Substitutions in a minibinder against a Cystobacterineae lipoprotein

Target, a lipoprotein from Cystobacterineae (possibly a single domain of it): MLSLPVLSVPRAALTLLLAMLSVSPAWAGDEAPAAPTKTQVNDASAREKLLGEHLLTLQWITFENAKAGEVQVTEENGLLKLKGSQKDAKGNYVTVEGVIEAVDAKSFVLVGKVETQVDHIAGGKTCPREGRFTFRITGKRRYWRMKEMENPCEDVADYVDIFLR

Starting binder, 84 residues: MKTHEEELKELEEKPQKILDKLIKAIAEDKSYEEVLEVFDEFIDAFHEFLETNGDDEDKAKILVRYGKIVQALVQAYRVYKKNQ

In silico complex, binder last:
Amino acid sequence: MLSLPVLSVPRAALTLLLAMLSVSPAWAGDEAPAAPTKTQVNDASAREKLLGEHLLTLQWITFENAKAGEVQVTEENGLLKLKGSQKDAKGNYVTVEGVIEAVDAKSFVLVGKVETQVDHIAGGKTCPREGRFTFRITGKRRYWRMKEMENPCEDVADYVDIFLR
Amino acid sequence: MKTHEEELKELEEKPQKILDKLIKAIAEDKSYEEVLEVFDEFIDAFHEFLETNGDDEDKAKILVRYGKIVQALVQAYRVYKKNQ
């Protein structure tokens, strides 16, 4: 009795399945975080307010020991760059870094990374986020709030605020 | 002339009013966004504190305690409204 070759999947079928999976450029081409080389400045006064040092808070850390962190915003060749962190004595932290894609009167868009690690959130796991983050002032507040508030590791909201100076 | 204890009691008045407002908004079944607006009033108050009293350990403890309570309520309410 011959062993049937039906269990032997043709290489063409396997190649087609792998090719379909490998040619799925869902976000790799469109949503890959190609960092801008220039900041689109839609409000010059807002750009001036954004340059320099600012307080940075993640509420999980701030309500533990009432100490803010800091961010620095600098400009090179028309590109605004942002980097900063807040950390407590227990090693909980938030980091925010990247380049600024656009600045408007009440908001700016960061292309980069936001990472949190808080001992009672997600078992203390490092929770990285990469992509576009909109920081917006609402009402008469004196801070930009990161609008992408959902934590990727646990179903809680993170309130990341950068304060006007 | 105020004593240190009187200063601490007066410091509690504003965060307590915000907490009462939060509880009322929750009891009235306001939207999560409306409740978050009350939380943001507390963030404004806390930021003002950092600018003026950040090194006072006794005052910081009061604000930290209120911050923990207010945040816990807002996070719980967020989950509640998401599951309606």

The site on the target combines a helical stretch, including Gln59, Trp60, Phe63 and Glu64, with the strand residues Tyr143, Arg145, Tyr159 and Phe163 and loops carrying Arg141 and Asp155. The binder meets it with helices 2 and 3. All structures and all gains or losses in binding are computational predictions, unconfirmed by measurement. Each round applies substitutions to the reference, the best design so far, which is initially the starting binder.

1. As far as predicted binding goes, Asp40Glu with His47Asn and Lys68Tyr is strongly detrimental. On helix 2, Glu40 keeps the salt bridge to target Arg145 and adds one to Arg141, while Asn47 retains target Phe163 and reaches Tyr143. On helix 3, Tyr68 still touches target Glu64 but gives up the lysine's salt bridge to it and its contact with Phe63. Binder Leu36 also loses target Tyr159. The missing charge pair is a plausible cause, though it is not tested alone. The reference stays.

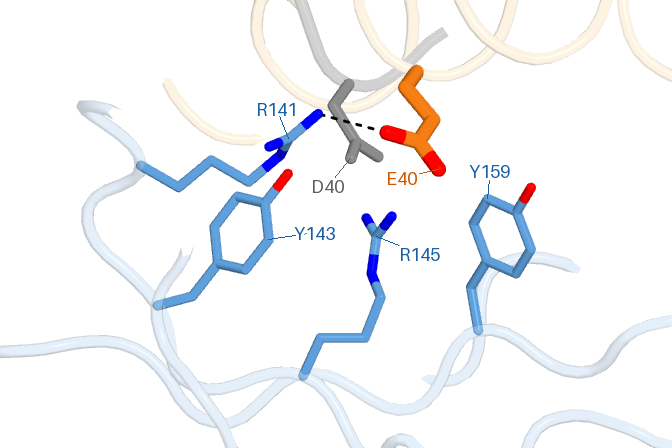
Asp40Glu near target Arg141, Tyr143 and Arg145, with the old side chain gray, the new one orange and target residues blue. The close-ups each come from a single predicted structure, whose polar contacts are dashed; the text follows the consensus of the predictions, so the two can differ.

2. The combination of Leu36Met, Lys68Ala and Arg78Thr appears, by prediction, highly detrimental to binding. The variant cannot be placed reliably on the target, so only the old contacts are known. Leu36 rests against target Tyr159, Lys68 pairs with Glu64, and Arg78 pairs with Asp155 while covering Val156 and Ala157. Alanine and threonine are short and uncharged, so helix 3 probably loses two attachments at once. Nothing is carried forward.

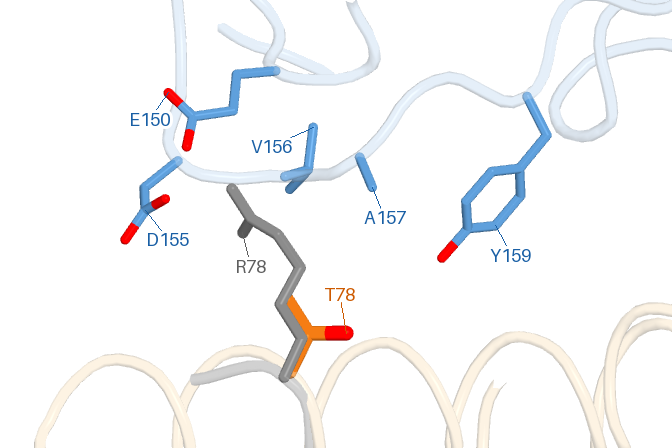
Arg78Thr near target Asp155, Val156 and Ala157, with the variant laid onto the reference pose.

3. Predicted binding strength for the Asp40Glu, Lys68Tyr, Gln75Leu variant seems far lower than for the reference. Glu40 again bridges target Arg141 and Arg145, and Tyr68 again lacks the salt bridge to Glu64. Leu75 keeps contact with target Trp60, but its side chain cannot replace the glutamine's hydrogen bond to the Ala157 backbone. The pose shifts, and binder Tyr32 and Leu36 both lose target Tyr159. The lost polar links may be what held the binder in register. The reference is unchanged.

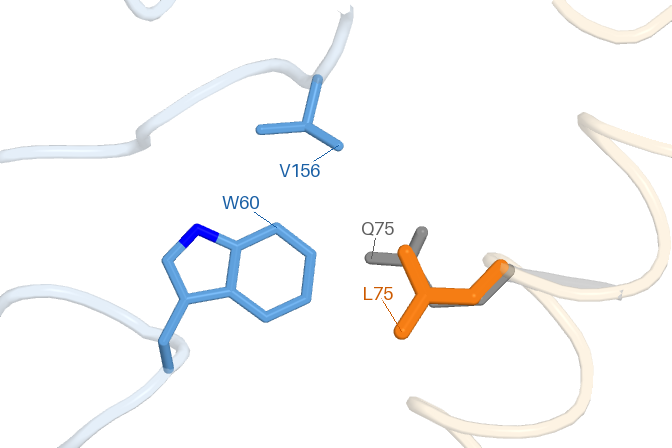
Gln75Leu near target Trp60 and Val156, with the old binder laid onto the new pose.

4. Carrying Glu37Asp, Asp40Met and Val64Ile, the binder is predicted to be severely impaired in binding relative to the reference. No dependable pose emerges. Glu37 has no steady target contact, whereas Val64 sits against target Phe63 and Glu64, where a larger residue could crowd. Methionine cannot reproduce the salt bridge from Asp40 to target Arg145, which makes it a likely contributor. The set is dropped.

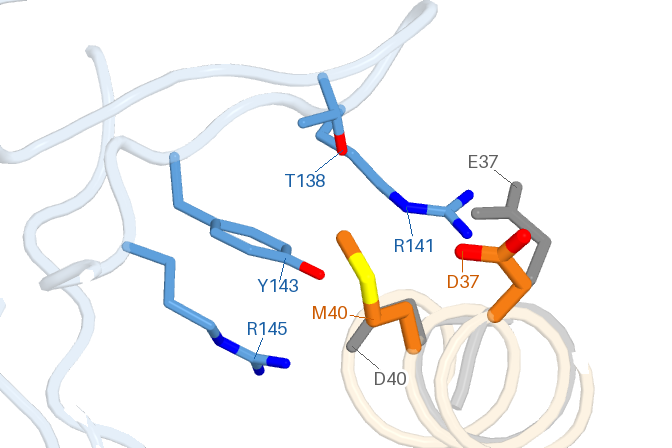
Asp40Met and Glu37Asp, with target Arg141, Tyr143 and Arg145.

5. For modelled binding to the target, Asp44Met with His47Phe and Arg78Tyr is beneficial. Met44 keeps target Arg141 and adds Lys140, whose long side chains offer nonpolar surface as well as charge. Where His47 touches only target Phe163, Phe47 also reaches Thr57, Thr62 and Ala68. Tyr78 gives up the arginine's salt bridge and backbone hydrogen bond with target Asp155, but keeps Val156 and Ala157 and adds Met149, which binder Tyr32 now touches too. Broader nonpolar contact seems to outweigh the polar losses, although no single substitution can take the credit. This variant becomes the reference.

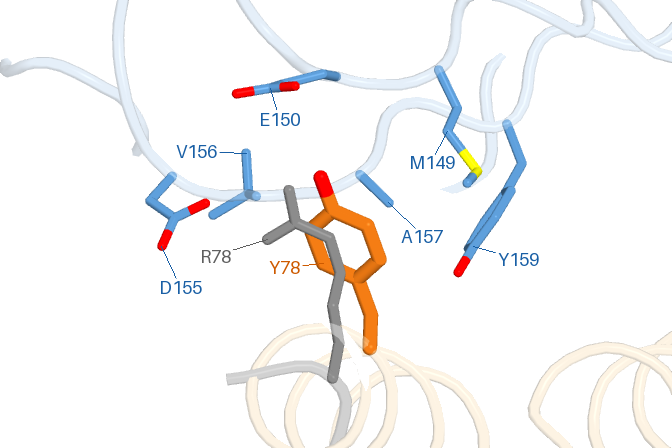
Arg78Tyr with target Met149, Asp155, Val156 and Ala157.

6. Together, Gln71Trp, Tyr78Leu and Val79Arg appear very detrimental to predicted binding. Trp71 keeps the contacts with target Gln59, Trp60 and Phe63 and adds Tyr159, but loses the glutamine's hydrogen bond to the Trp60 backbone. Leu78 touches target Tyr159 in place of the Met149, Val156 and Ala157 patch. Arg79 gains a hydrogen bond to the backbone of target Asp155, which the valine only grazes. That gain apparently cannot offset the uncovered patch and the extra bulk at 71. The round 5 design remains the reference.

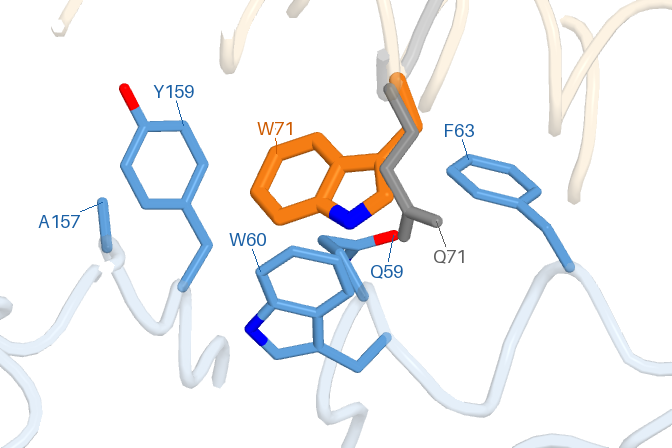
Gln71Trp among target Gln59, Trp60, Phe63 and Tyr159.

7. Computed binding strength for the Asp40Tyr, Ile43Phe, Leu50Val variant seems much lower than for the reference, and its position on the target is uncertain. In the reference, Asp40 forms salt bridges with target Arg141 and Arg145 and a hydrogen bond with Tyr143. Ile43 lies against target Tyr143 and Phe163, and Leu50 against Ala66. The variant removes the charge and puts two rings on adjacent turns of helix 2, probably more than this surface can accommodate. None is kept.

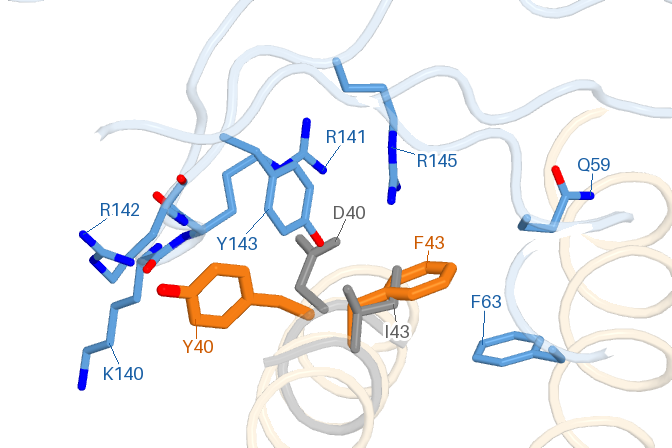
Asp40Tyr and Ile43Phe near target Arg141, Tyr143 and Arg145, with the variant laid onto the reference pose.

8. With Lys14Glu, Ile43Val and Gln71Asn, the binder is improved in predicted binding over the reference. Position 14, on helix 1, has no steady target contact in either form. Val43 keeps target Tyr143 and Phe163 with one carbon fewer. The shorter Asn71 lets go of target Trp60 and hydrogen bonds to Gln59, while still touching Phe63. Binder Phe47 trades target Thr57 and Thr62 for Leu55. Smaller side chains may let the helices settle more comfortably, but the contacts do not single out a cause. All three pass into the new reference.

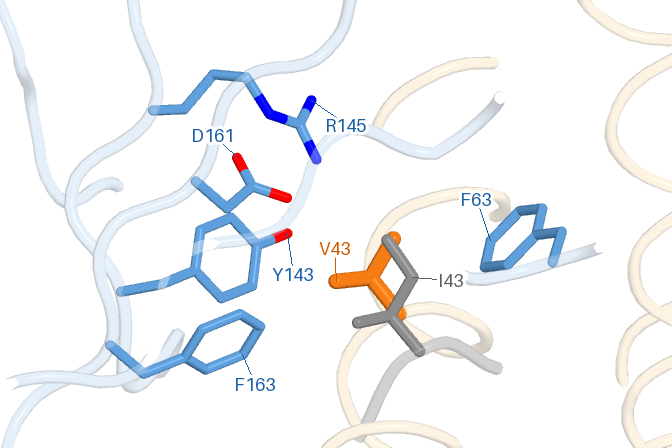
Ile43Val with target Phe63, Tyr143 and Phe163.

9. As far as computed binding goes, Tyr32Leu with Phe42Leu and Gln75Val is highly detrimental. The model finds no convincing placement. In the reference, Tyr32 touches target Met149 and hydrogen bonds to Tyr159, Phe42 meets Phe63, and Gln75 lies against Trp60 while bonding to the Ala157 backbone. The smaller aliphatic side chains can make neither hydrogen bond, so the gain in hydrophobicity at 75 probably comes at the expense of specific links. The reference stands.

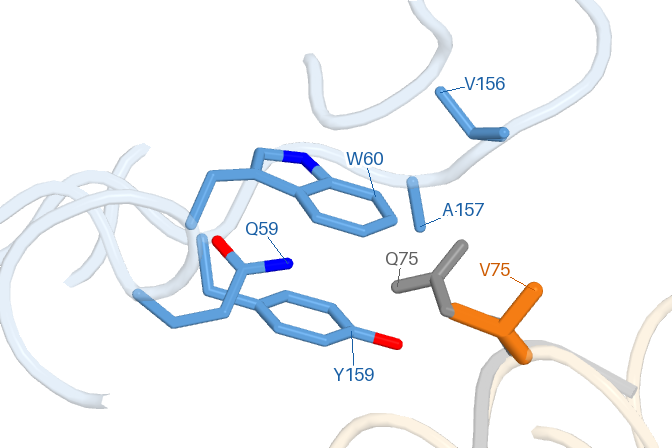
Gln75Val near target Trp60 and Ala157, with the variant laid onto the reference pose.

10. The set Asn53Ser, Leu63Phe and Arg65Lys appears beneficial to modelled binding. Binder position 53 lies in a loop, and binder positions 63 and 65 are on helix 3. None makes steady contact with the target before or after, so the contacts do not explain the gain. An effect on the binder's own fold is possible but not shown. The variant becomes the reference.

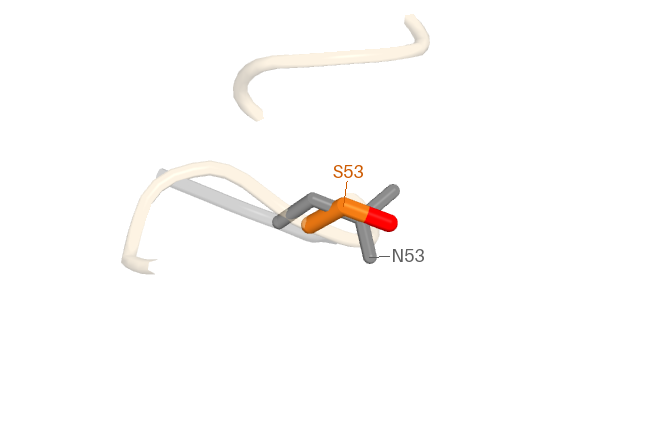
Asn53Ser, with no target residue close enough to be drawn.

11. Expected binding strength for the Phe42Met, Glu51Thr, Lys68Arg variant seems far below that of the reference. No trustworthy pose is obtained. Met42 removes a ring that meets target Phe63, and Thr51 cannot maintain the glutamate's salt bridge to target Arg142. Arg68 preserves the charge facing target Glu64, though with a different shape. Either the other two substitutions do the damage or charge alone is insufficient at 68. The round 10 design is retained.

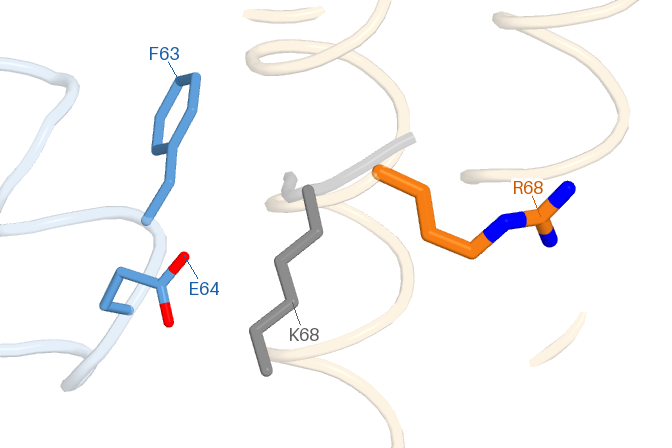
Lys68Arg near target Phe63 and Glu64, with the variant laid onto the reference pose.

12. Carrying Tyr32Met, Phe49Asp and Asn71Gln, the binder is expected to be greatly impaired in binding against the reference. Its placement is unresolved. Met32 lacks the hydroxyl that bonds to target Tyr159. Phe49 only brushes target Ala66, so replacing it with a charge may harm the binder's own packing more than the interface. Asn71 bonds to target Gln59, but earlier references dock with glutamine here, making that reversion a weaker suspect. The reference holds.

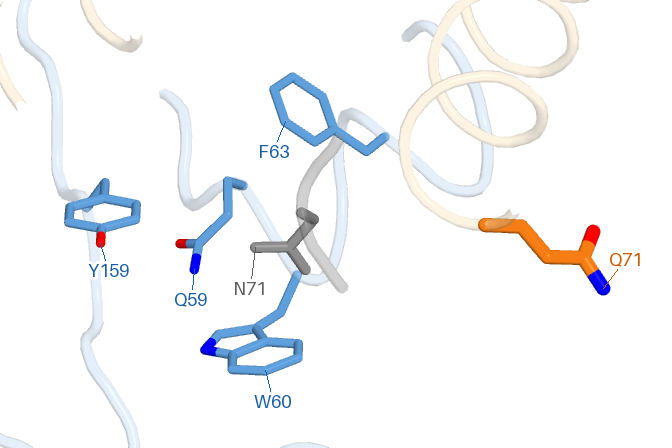
Asn71Gln near target Gln59, Trp60 and Phe63, with the variant laid onto the reference pose.

13. In terms of predicted binding, Asp40Ile with Phe46Trp and Leu50Ile is strongly detrimental, and the complex cannot be modelled with confidence. Ile40 offers no charge to target Arg141 and Arg145. Phe46 fits against target Thr62, Phe63 and Ala66, where tryptophan may be too large, and Ile50 changes the branching of the neighbouring contact with Ala66. These substitutions are discarded.

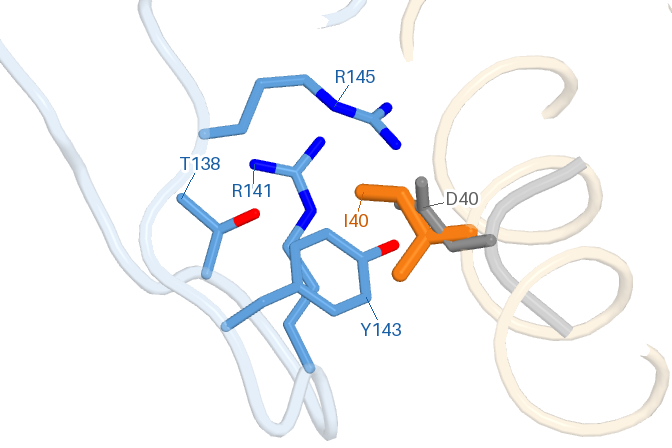
Asp40Ile near target Arg141, Tyr143 and Arg145, with the variant laid onto the reference pose.

14. Combining Asp40Ala, Leu50Asp and Lys82Asn appears severely detrimental to computed binding. The variant has no well-defined pose. Ala40 forfeits the links to target Arg141, Tyr143 and Arg145, Asp50 puts a charge where leucine meets target Ala66, and Asn82 cannot form the lysine's salt bridge to target Asp155. Alanine adds no bulk, which suggests that lost charge, more than crowding, is the recurring problem at 40. The reference is kept.

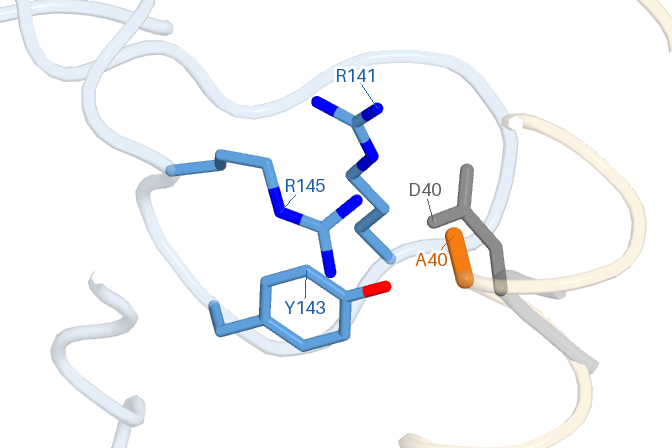
Asp40Ala near target Arg141, Tyr143 and Arg145, with the variant laid onto the reference pose.

15. Modelled binding strength for the Asp40Leu, Leu50Ala, Asn71Tyr variant seems much weaker than for the reference. Docking is inconclusive. Leucine resembles aspartate in shape but cannot pair with the target's arginines. Ala50 has less reach toward target Ala66, and Tyr71 replaces the compact amide bonded to target Gln59 with a large ring. Any of these could contribute, and none is adopted.

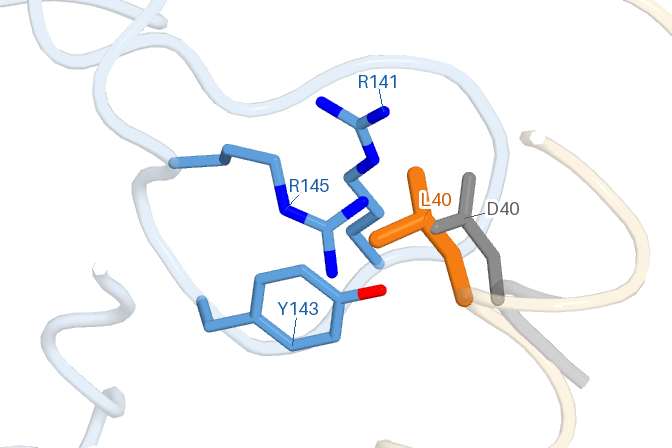
Asp40Leu near target Arg141, Tyr143 and Arg145, with the variant laid onto the reference pose.

16. With Phe46Ser, Gly67Phe and Asn71Tyr, the binder is heavily impaired in predicted binding relative to the reference. Ser46 keeps target Phe63 but loses Thr62 and Ala66. Phe67 presses against target Gln59 and Phe63, where glycine hardly makes contact. Tyr71 exchanges the hydrogen bond to target Gln59 for one to the Ala157 backbone and reaches Trp60 and Tyr159. Meanwhile binder Phe39 and Phe42 both lose target Phe63, so the new rings may be displacing that residue from its seat against helix 2. The reference stays.

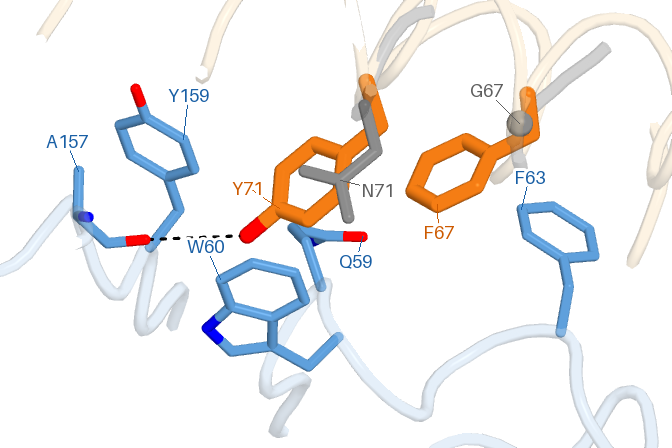
Asn71Tyr and Gly67Phe with target Gln59, Trp60, Phe63, Ala157 and Tyr159.

17. For predicted binding to the target, Asp40Met with Val43Phe and Lys82Ser is very detrimental. No credible arrangement of the complex results. Met40 and Ser82 remove the charges that pair with target Arg141 and Arg145 and with Asp155, respectively. Phe43 may crowd target Tyr143 and Phe163, but as in round 7 it accompanies the loss of Asp40, so its own effect is unknown. The set is not carried forward.

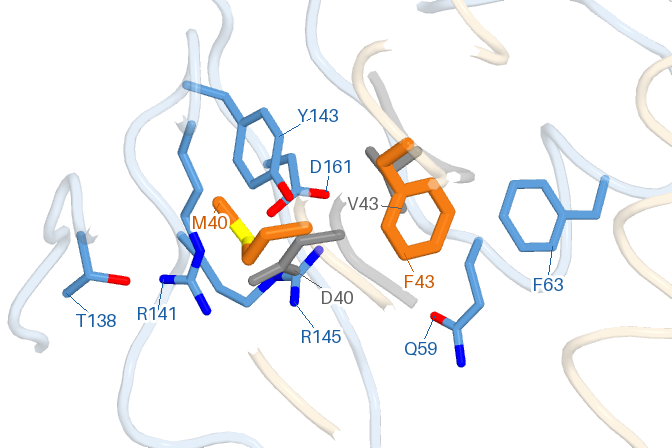
Asp40Met and Val43Phe near target Arg141, Tyr143 and Arg145, with the variant laid onto the reference pose.

18. The trio Leu36Ile, Phe42Arg and Phe46Glu appears highly detrimental to modelled binding. Ile36 preserves the contact with target Tyr159. Arg42 only skims target Phe63, and Glu46 keeps Thr62 and gains a hydrogen bond to Gln59 but leaves Phe63 and Ala66. Binder Lys68 also loses its salt bridge to target Glu64. Charged side chains seem to be poor replacements for the rings around target Phe63. The reference is unchanged.

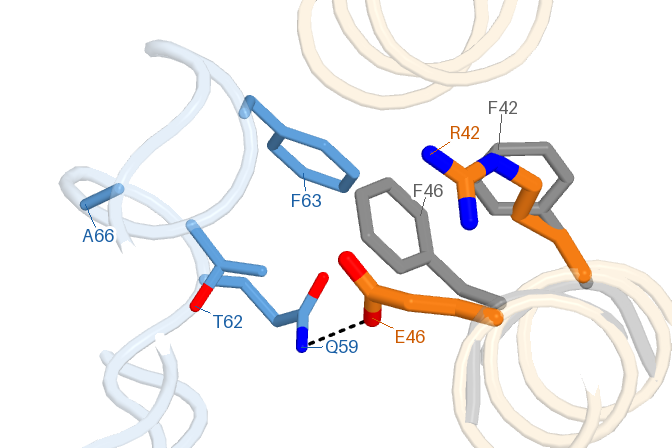
Phe46Glu and Phe42Arg with target Gln59, Thr62, Phe63 and Ala66.

The best design overall is the round 10 variant, which accumulates the substitutions of rounds 5, 8 and 10. It is predicted to bind far better than the starting binder, and its interface is modelled with confidence.

Final binder: MKTHEEELKELEEEPQKILDKLIKAIAEDKSYEEVLEVFDEFVMAFFEFLETSGDDEDKAKIFVKYGKIVNALVQAYYVYKKNQ

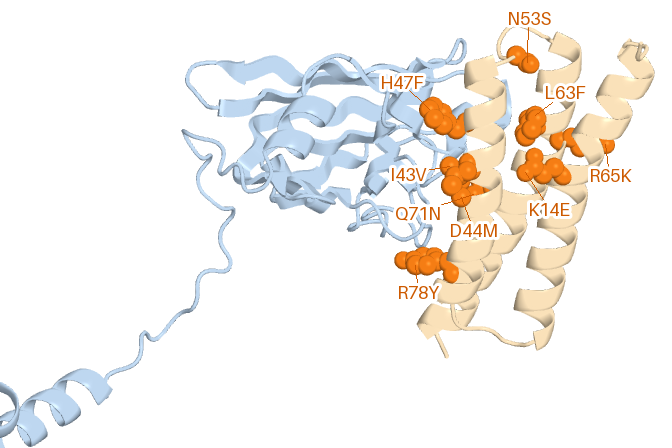
The final complex, with the target pale blue, the binder pale orange and side chains that differ from the start shown as orange spheres.

What this target wants is inferred from substitutions made in groups. The predictions favor an aromatic seat for target Phe63, formed by binder Phe39, Phe42 and Phe46, with little bulk opposite it at 67 and 71, where glycine and asparagine serve. They favor nonpolar coverage from binder Val43 and Phe47 near target Phe163, Met44 along Lys140 and Arg141, Leu50 at Ala66, and Tyr78 over Met149, Val156 and Ala157.

Around these contacts, the predictions favor matched polar partners. Binder Asp40 faces target Arg141 and Arg145, and every variant with an uncharged residue there loses a reliable pose. Glutamate keeps the salt bridges but is tried only alongside Lys68Tyr, in variants that fare badly. Binder Lys68, Lys82 and Glu51 pair with target Glu64, Asp155 and Arg142, while binder Tyr32 and Gln75 hydrogen bond to target Tyr159 and the Ala157 backbone. The predictions argue against removing these partners, placing charges at binder positions 42, 46 or 50, or forcing large rings into 43, 67 or 71.